Side-chain changes in a minibinder against an ABC transporter ATPase subunit

The target is the ATPase subunit of an ABC-type lipoprotein export system from Actinomycetes.

Target sequence: MHLIVDDLSLSAGGATLFRGLSHRFAPGRVTAVVGPSGSGKSTLLAALAGLHPVADGRILVATDELADRDRRDGAADGAAPVGRPPRARDVTWVPQGSNALPGRTAIDNVMVAPLAAGRTMEEARQAAERALAQVGLGHRAGAFSRTLSGGELQRLSLARGLATTRPFVFADEPTASLDGANAARVAEVLAGVTTDATVVIATHDDLIVRSADACVDLRPYLLA

Starting binder sequence: SARELLIEYLEELKKQAIKKGGQEDLIKLAEKAIKKVETEPDFQKAAEYAHKASIKIEWGLNQ

The predicted pose of the binder on its target:
Amino acid sequence: MHLIVDDLSLSAGGATLFRGLSHRFAPGRVTAVVGPSGSGKSTLLAALAGLHPVADGRILVATDELADRDRRDGAADGAAPVGRPPRARDVTWVPQGSNALPGRTAIDNVMVAPLAAGRTMEEARQAAERALAQVGLGHRAGAFSRTLSGGELQRLSLARGLATTRPFVFADEPTASLDGANAARVAEVLAGVTTDATVVIATHDDLIVRSADACVDLRPYLLA
Amino acid sequence: SARELLIEYLEELKKQAIKKGGQEDLIKLAEKAIKKVETEPDFQKAAEYAHKASIKIEWGLNQ
Repeated sequence: MHLIVDDLSLSAGGATLFRGLSHRFAPGRVTAVVGPSGSGKSTLLAALAGLHPVADGRILVATDELADRDRRDGAADGAAPVGRPPRARDVTWVPQGSNALPGRTAIDNVMVAPLAAGRTMEEARQAAERALAQVGLGHRAGAFSRTLSGGELQRLSLARGLATTRPFVFADEPTASLDGANAARVAEVLAGVTTDATVVIATHDDLIVRSADACVDLRPYLLA
Repeated sequence: SARELLIEYLEELKKQAIKKGGQEDLIKLAEKAIKKVETEPDFQKAAEYAHKASIKIEWGLNQ
């Protein structure tokens, strides 16, 4: 699925964050969203998830066939973009930090996501095992989360977000509190998310920006 | 059970919101989501509500 951003303006707390952003976020691609603190990177992710109102313009979700048709037909005919509003149920959210259950094992913590997607306990366990392997924590599956290091807890949070296959993966400063080696591991995992997912990462981390397929810089859209 | 694990996660998000302070809206959202998971007979509806609430709380905690 594509996310189509058309002449978008966002506001928070009564103040405009940015105006006039247009971009198409495509499946199988990783896009870094960059800008100074307070520029609206995190608010953009929330709006793309359907959790924050738009001030002007629009955000649309389109299938590959619908997005391809719109690109051919819309440009030729001047027609408005087509698609539906964004929904949180399409989104895997990777927060900054971790909200791990200290009295639960790593695998139980990861199972929260597939259970929230409506999976059975058995399906959730299998998905959690695969996700832990992807982030290099398969050997820690039975460990209580209170025994994990900060870098392991961030990879656990990533595994929880990746344990379901949703069309959109949004990460909000996923390496902000990590050292270089742990940040590189998280960047590699996010870059290797499946070819069907549309990945958007709000970050200032050069490792993520350099490895991304595209970069959306909010600075040109800020009111100065 | 699945419901118990979802409720525990929402309780953990609630604890984080209380610890941060000044997050009455996030605390109320977590409480509503816990109640929904407890009372909604359709597990898929309960799970979807928990998912949406979790994202909103997780985003709010980082603001």

All structures and binding effects described here are computed predictions, not measurements.

The starting design is the first template, and under the E8K/H51E variant its interaction with the target is predicted to be strongly disfavoured. On binder helix 1, K8 still rests on target L101 but loses the salt bridge E8 makes to target R104. On helix 3, E51 pairs with target R166 but gives up the histidine's hydrogen bonds to the target backbone at A88 and V91. The new charge pairing apparently cannot repay these losses, though either change could be responsible.

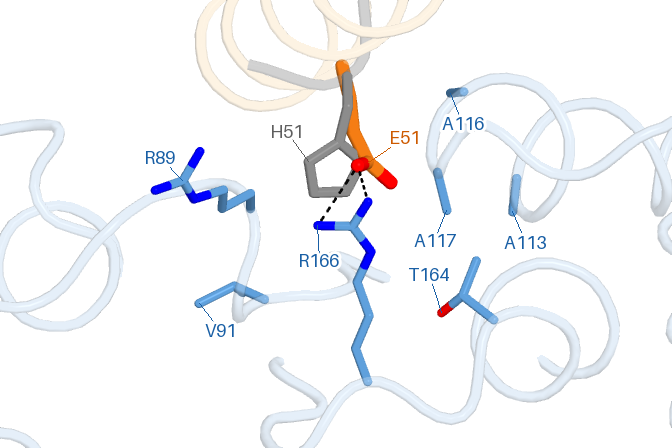
H51E near target R89, V91, A116 and R166, with the old side chain gray, the new one orange and target residues blue. Here and below, any dashes link polar atoms that lie close in one sampled model; only those that persist from model to model count as bonds in the text.

Set against the template, L13T/H51E shows inferior predicted binding. On helix 1, T13 replaces leucine's packing against target N99 with a hydrogen bond, while E51 again trades its backbone hydrogen bonds for a salt bridge to target R166. Suspicion falls on the shared H51E, since a charged glutamate cannot donate hydrogen bonds as histidine can.

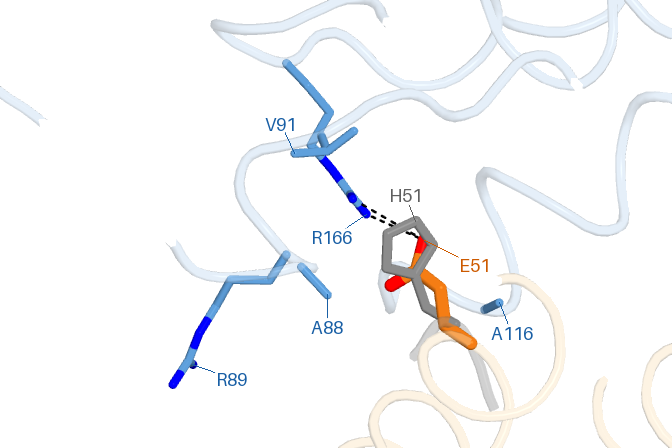
H51E with target A88, R89, V91, A116 and R166.

Introduced into the binder, L13E/L61F leaves the computed affinity about the same. E13 hydrogen-bonds to target N99, and binder position 61 has no lasting contact with either side chain. The asparagine's amide seems to accept a polar neighbour as readily as a leucine. The template stays.

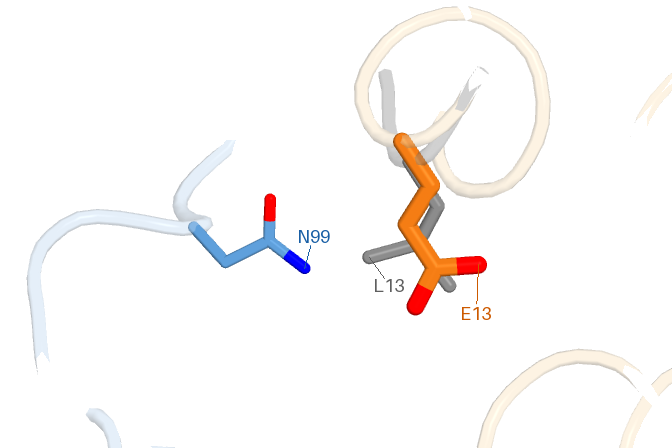
L13E beside target N99.

L13I/Q63R is expected to make the binder neither tighter nor looser. I13 lies against target N99 much as leucine does. At the binder's C-terminus, R63 loses the glutamine's hydrogen bond to target S42. That bond may be worth little, or new contacts, such as binder N62 against target Q96, may offset it.

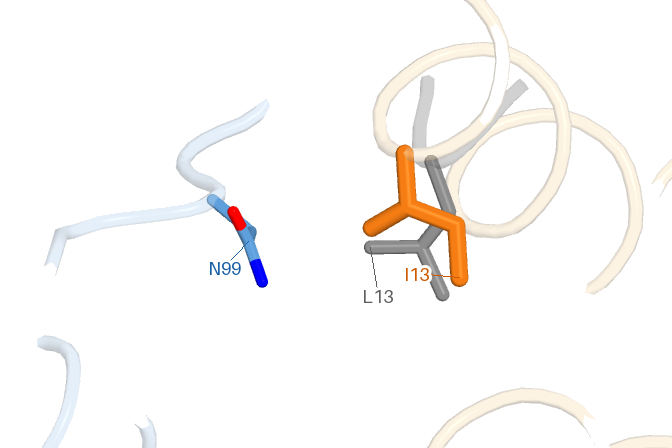
L13I beside target N99.

For S1W/Y9M, the prediction is that binding deteriorates. The N-terminal tryptophan spreads over target D108, M111, L115 and M121, whereas serine only grazes M121. On helix 1, methionine replaces the tyrosine's packing against target N99, V112 and R160 with glancing contacts. The effects cannot be separated, but added contact at the terminus evidently guarantees no gain.

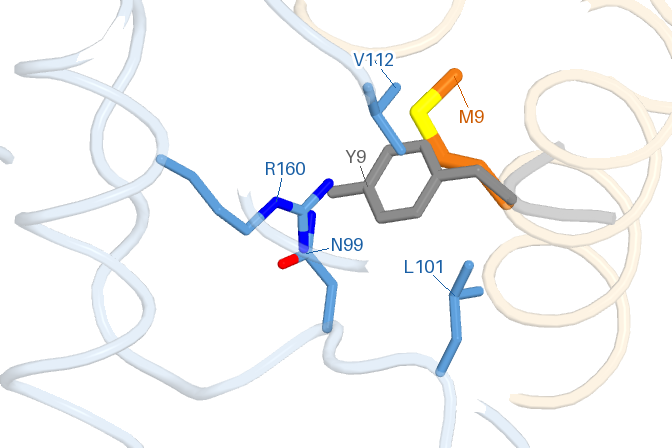
Y9M among target N99, L101, V112 and R160.

Under A2V/E48D, the modelled interaction is favoured, and this variant becomes the template. V2 sits on target L115 just as alanine does. On helix 3, E48 only brushes target R89, whereas D48 forms a salt bridge with it, perhaps because the shorter side chain holds its carboxylate in a better place. Binder Q44 also gains a hydrogen bond to the target backbone at A116. The salt bridge is an attractive explanation, although the changes arrive together.

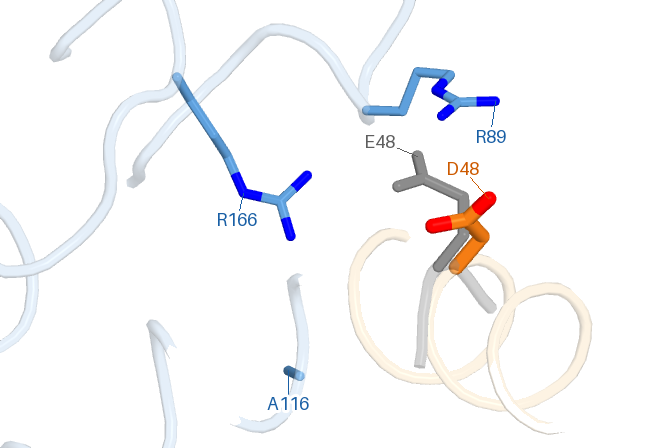
E48D with target R89, A116 and R166.

Compared with this new template, Y9A/E58D is about equal in predicted binding. A9 gives up the tyrosine's packing and its hydrogen bond to target R160. On helix 3, D58 keeps the glutamate's contacts with target P95 and N99 and adds W93. Either the tyrosine matters less than its contacts suggest, or the aspartate compensates. Neither change is kept.

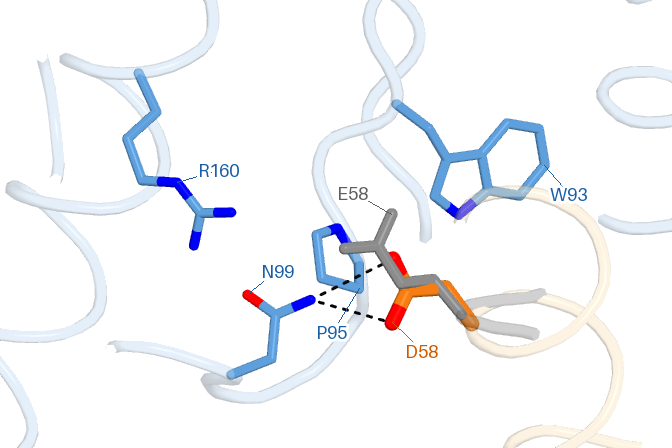
E58D with target W93, P95, N99 and R160.

V2A/A50V gives an improved computed affinity and becomes the template, with D48 retained. The restored A2 touches target M121 as well as L115, and binder L5 and L6 regain contact with that leucine. On helix 3, V50 just reaches target A116, where alanine has no steady contact. A small residue at position 2 may let helix 1 settle more closely, though V50 could also contribute.

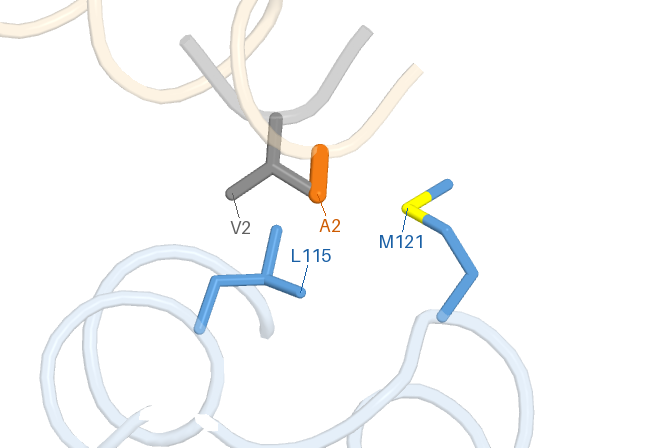
V2A beside target L115 and M121.

F43Q/A47I is predicted to make a much looser binder. Both positions lie on helix 3, facing the end of a target helix. Q43 largely loses the phenylalanine's contact with target G118, while I47 extends from target A116 to A117 and G118. Glycine leaves exposed backbone for a flat ring to cover, and the neighbouring alanines allow a close approach, so losing the ring or crowding position 47 could each be costly.

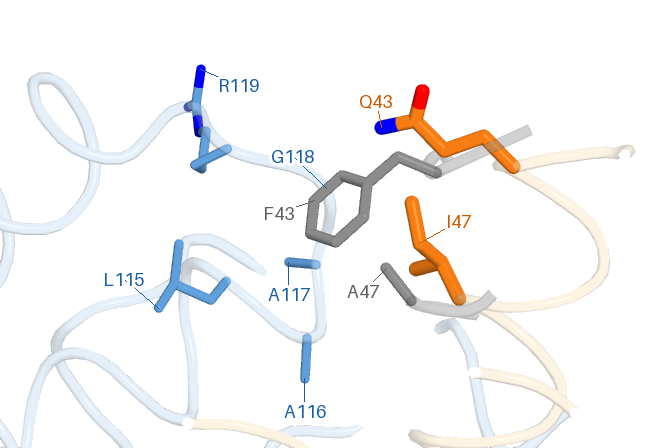
F43Q and A47I along target L115 to R119.

With A2V/K52Q, predicted binding deteriorates. V2 loses target M121, while Q52 on helix 3 keeps the lysine's contact with target A88 and adds L51. This fits a preference for alanine at position 2 and suggests that valine was a passenger in A2V/E48D, although removing the lysine's charge may also matter.

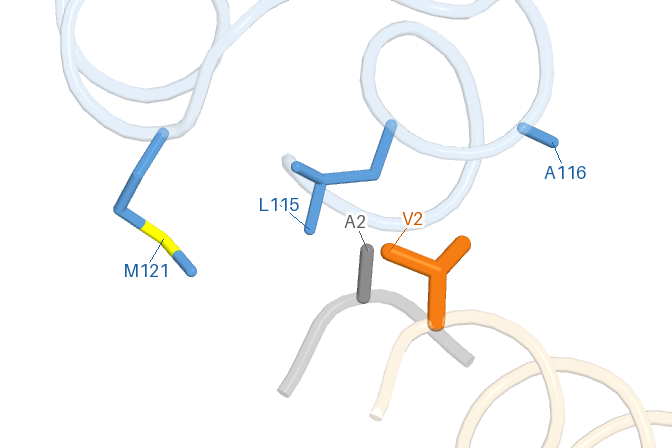
A2V with target L115, A116 and M121.

Under S1W/V50K, interaction is expected to be strongly disfavoured. This time W1 finds no stable partner, and K50 only skims target V112. Binder A2 loses target M121, and binder L5 and L6 come away from target L115. A charge near this nonpolar surface, or the bulky terminus, may be unseating helix 1.

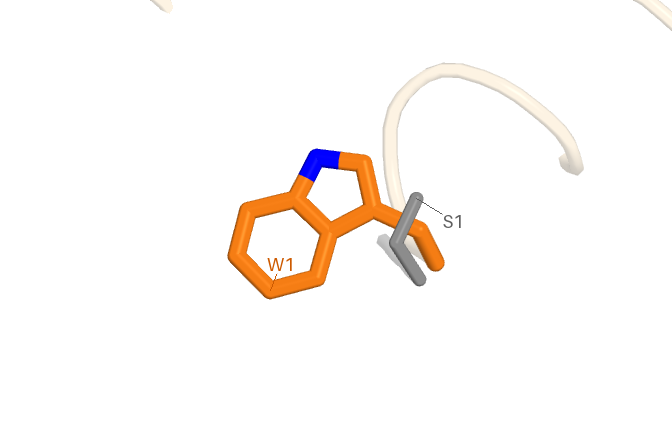
S1W, with no target residue close enough to be drawn.

Set against the template, E58G/Q63N is essentially indistinguishable in modelled binding and is not kept. Glycine removes the glutamate's packing against target P95, and the shorter N63 no longer hydrogen-bonds to target S42. Together with the earlier changes at these positions, this suggests that neither side chain carries much of the interface.

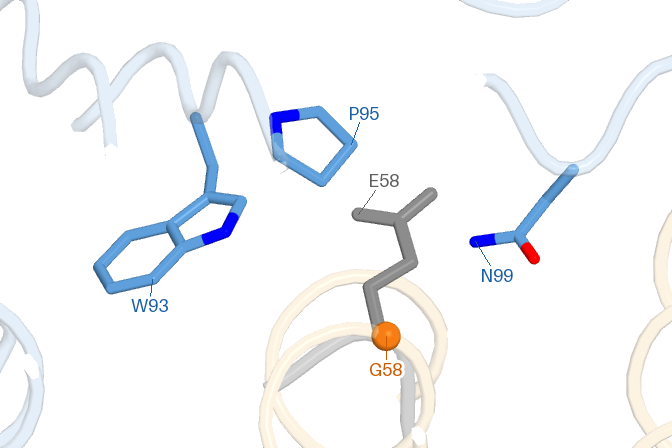
E58G near target W93, P95 and N99.

Introducing E12A/H51V severely compromises the predicted affinity. On helix 1, A12 keeps only a trace of the glutamate's contact with target L101. V51 still leans on target R166, but its side chain cannot hydrogen-bond to the target backbone at A88 and V91. Helix 1 also loses contacts with target L115 and M121. Every variant lacking H51 does worse, which implicates those hydrogen bonds, although the histidine is never changed alone.

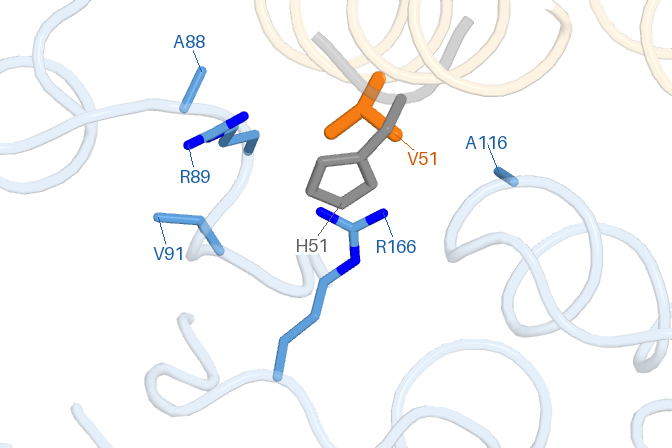
H51V with target A88, R89, V91, A116 and R166.

L5R/L61P is expected to make the binder far looser. L5 on helix 1 nestles among target R104, D108, V112 and L115. Arginine gains a salt bridge to D108 there, but loses V112 and brings its positive charge close to R104. P61 removes only a faint contact with target N99, yet proline lacks a backbone NH and could distort the end of helix 3. Both are plausible liabilities.

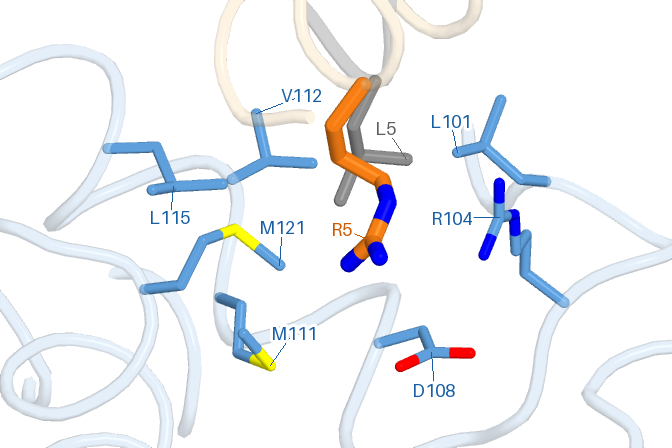
L5R among target R104, D108, V112 and L115.

For A2M/L6F, computed binding deteriorates sharply. M2 still meets target L115 and M121, and F6 still meets target L115 and A116, so their own contacts do not explain the drop. Elsewhere, binder L5, Y9 and F43 lose target L115, N99 and G118, respectively, as though the larger side chains prop the surfaces apart.

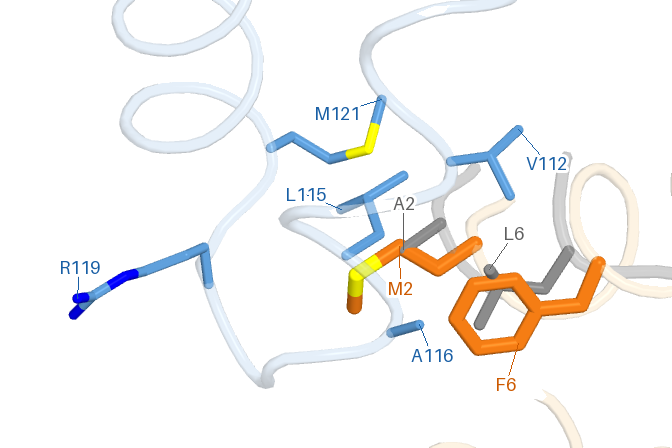
A2M and L6F near target V112, L115, A116 and M121.

Under V50I/I55Q, the predicted interaction is strongly disfavoured. I55 on helix 3 fills a hydrophobic patch formed by target L51, V91 and W93. Glutamine touches target T92 and W93 and hydrogen-bonds to the latter's backbone, but abandons the rest of the patch. I50 loses the valine's slight contact with target A116. A polar amide is probably a poor substitute for that nonpolar packing, though I50 may share the cost.

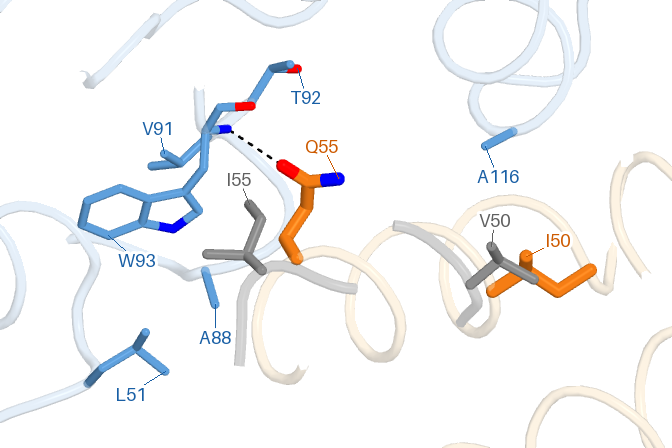
V50I and I55Q with target L51, V91, T92, W93 and A116.

Compared with the template, Y9W/W59H shows much the same predicted binding and is not kept. W9 retains packing against target N99, V112 and R160 without the tyrosine's hydrogen bond. On helix 3, H59 keeps a hydrogen bond to target S42 and contact with A46 and W93, but loses target T43, H52 and the bond to the S42 backbone. Each new ring seems to do enough of the old one's job, unless opposing effects cancel.

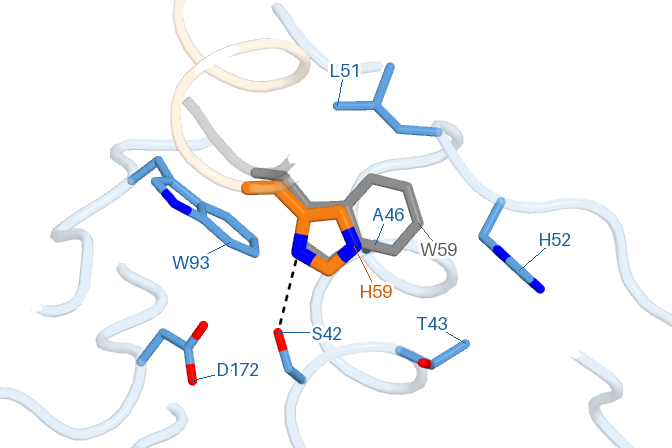
W59H with target S42, T43, A46, H52 and W93.

The best design overall is the template produced by V2A/A50V. It differs from the start only by E48D/A50V, has a confidently modelled interface, and is predicted to bind far better.

Final binder sequence: SARELLIEYLEELKKQAIKKGGQEDLIKLAEKAIKKVETEPDFQKAADYVHKASIKIEWGLNQ

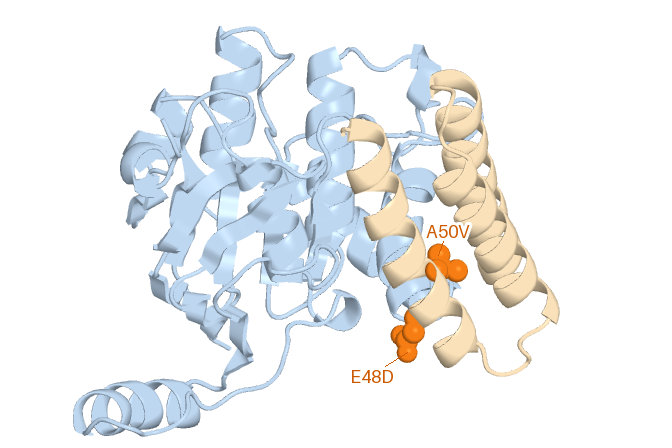
The whole final complex, with the target pale blue, the binder pale orange and the E48D and A50V side chains as orange spheres.

Because the changes come in pairs, preferences at single positions remain inferences. On binder helix 3, the predictions favour histidine at 51 to hydrogen-bond with the target backbone at A88 and V91, isoleucine at 55 against target L51, V91 and W93, and aspartate at 48 to pair with target R89. Facing target A116 to G118, they favour an aromatic residue at 43, a small one at 47 and valine at 50. On helix 1, they favour alanine at 2 and leucines at 5 and 6, fitted closely around target L115.

Binder positions 13, 58 and 63 look more permissive, and 9 and 59 appear to accept other rings. The predictions argue against replacing H51, adding bulk at 2, 6 or 47, placing charged or polar side chains at 5, 50 or 55, bringing positive charge near target R104, and putting proline in helix 3. Against this target, they favour a new salt bridge or hydrogen bond only when the close nonpolar fit and the histidine's bonds to the backbone survive it.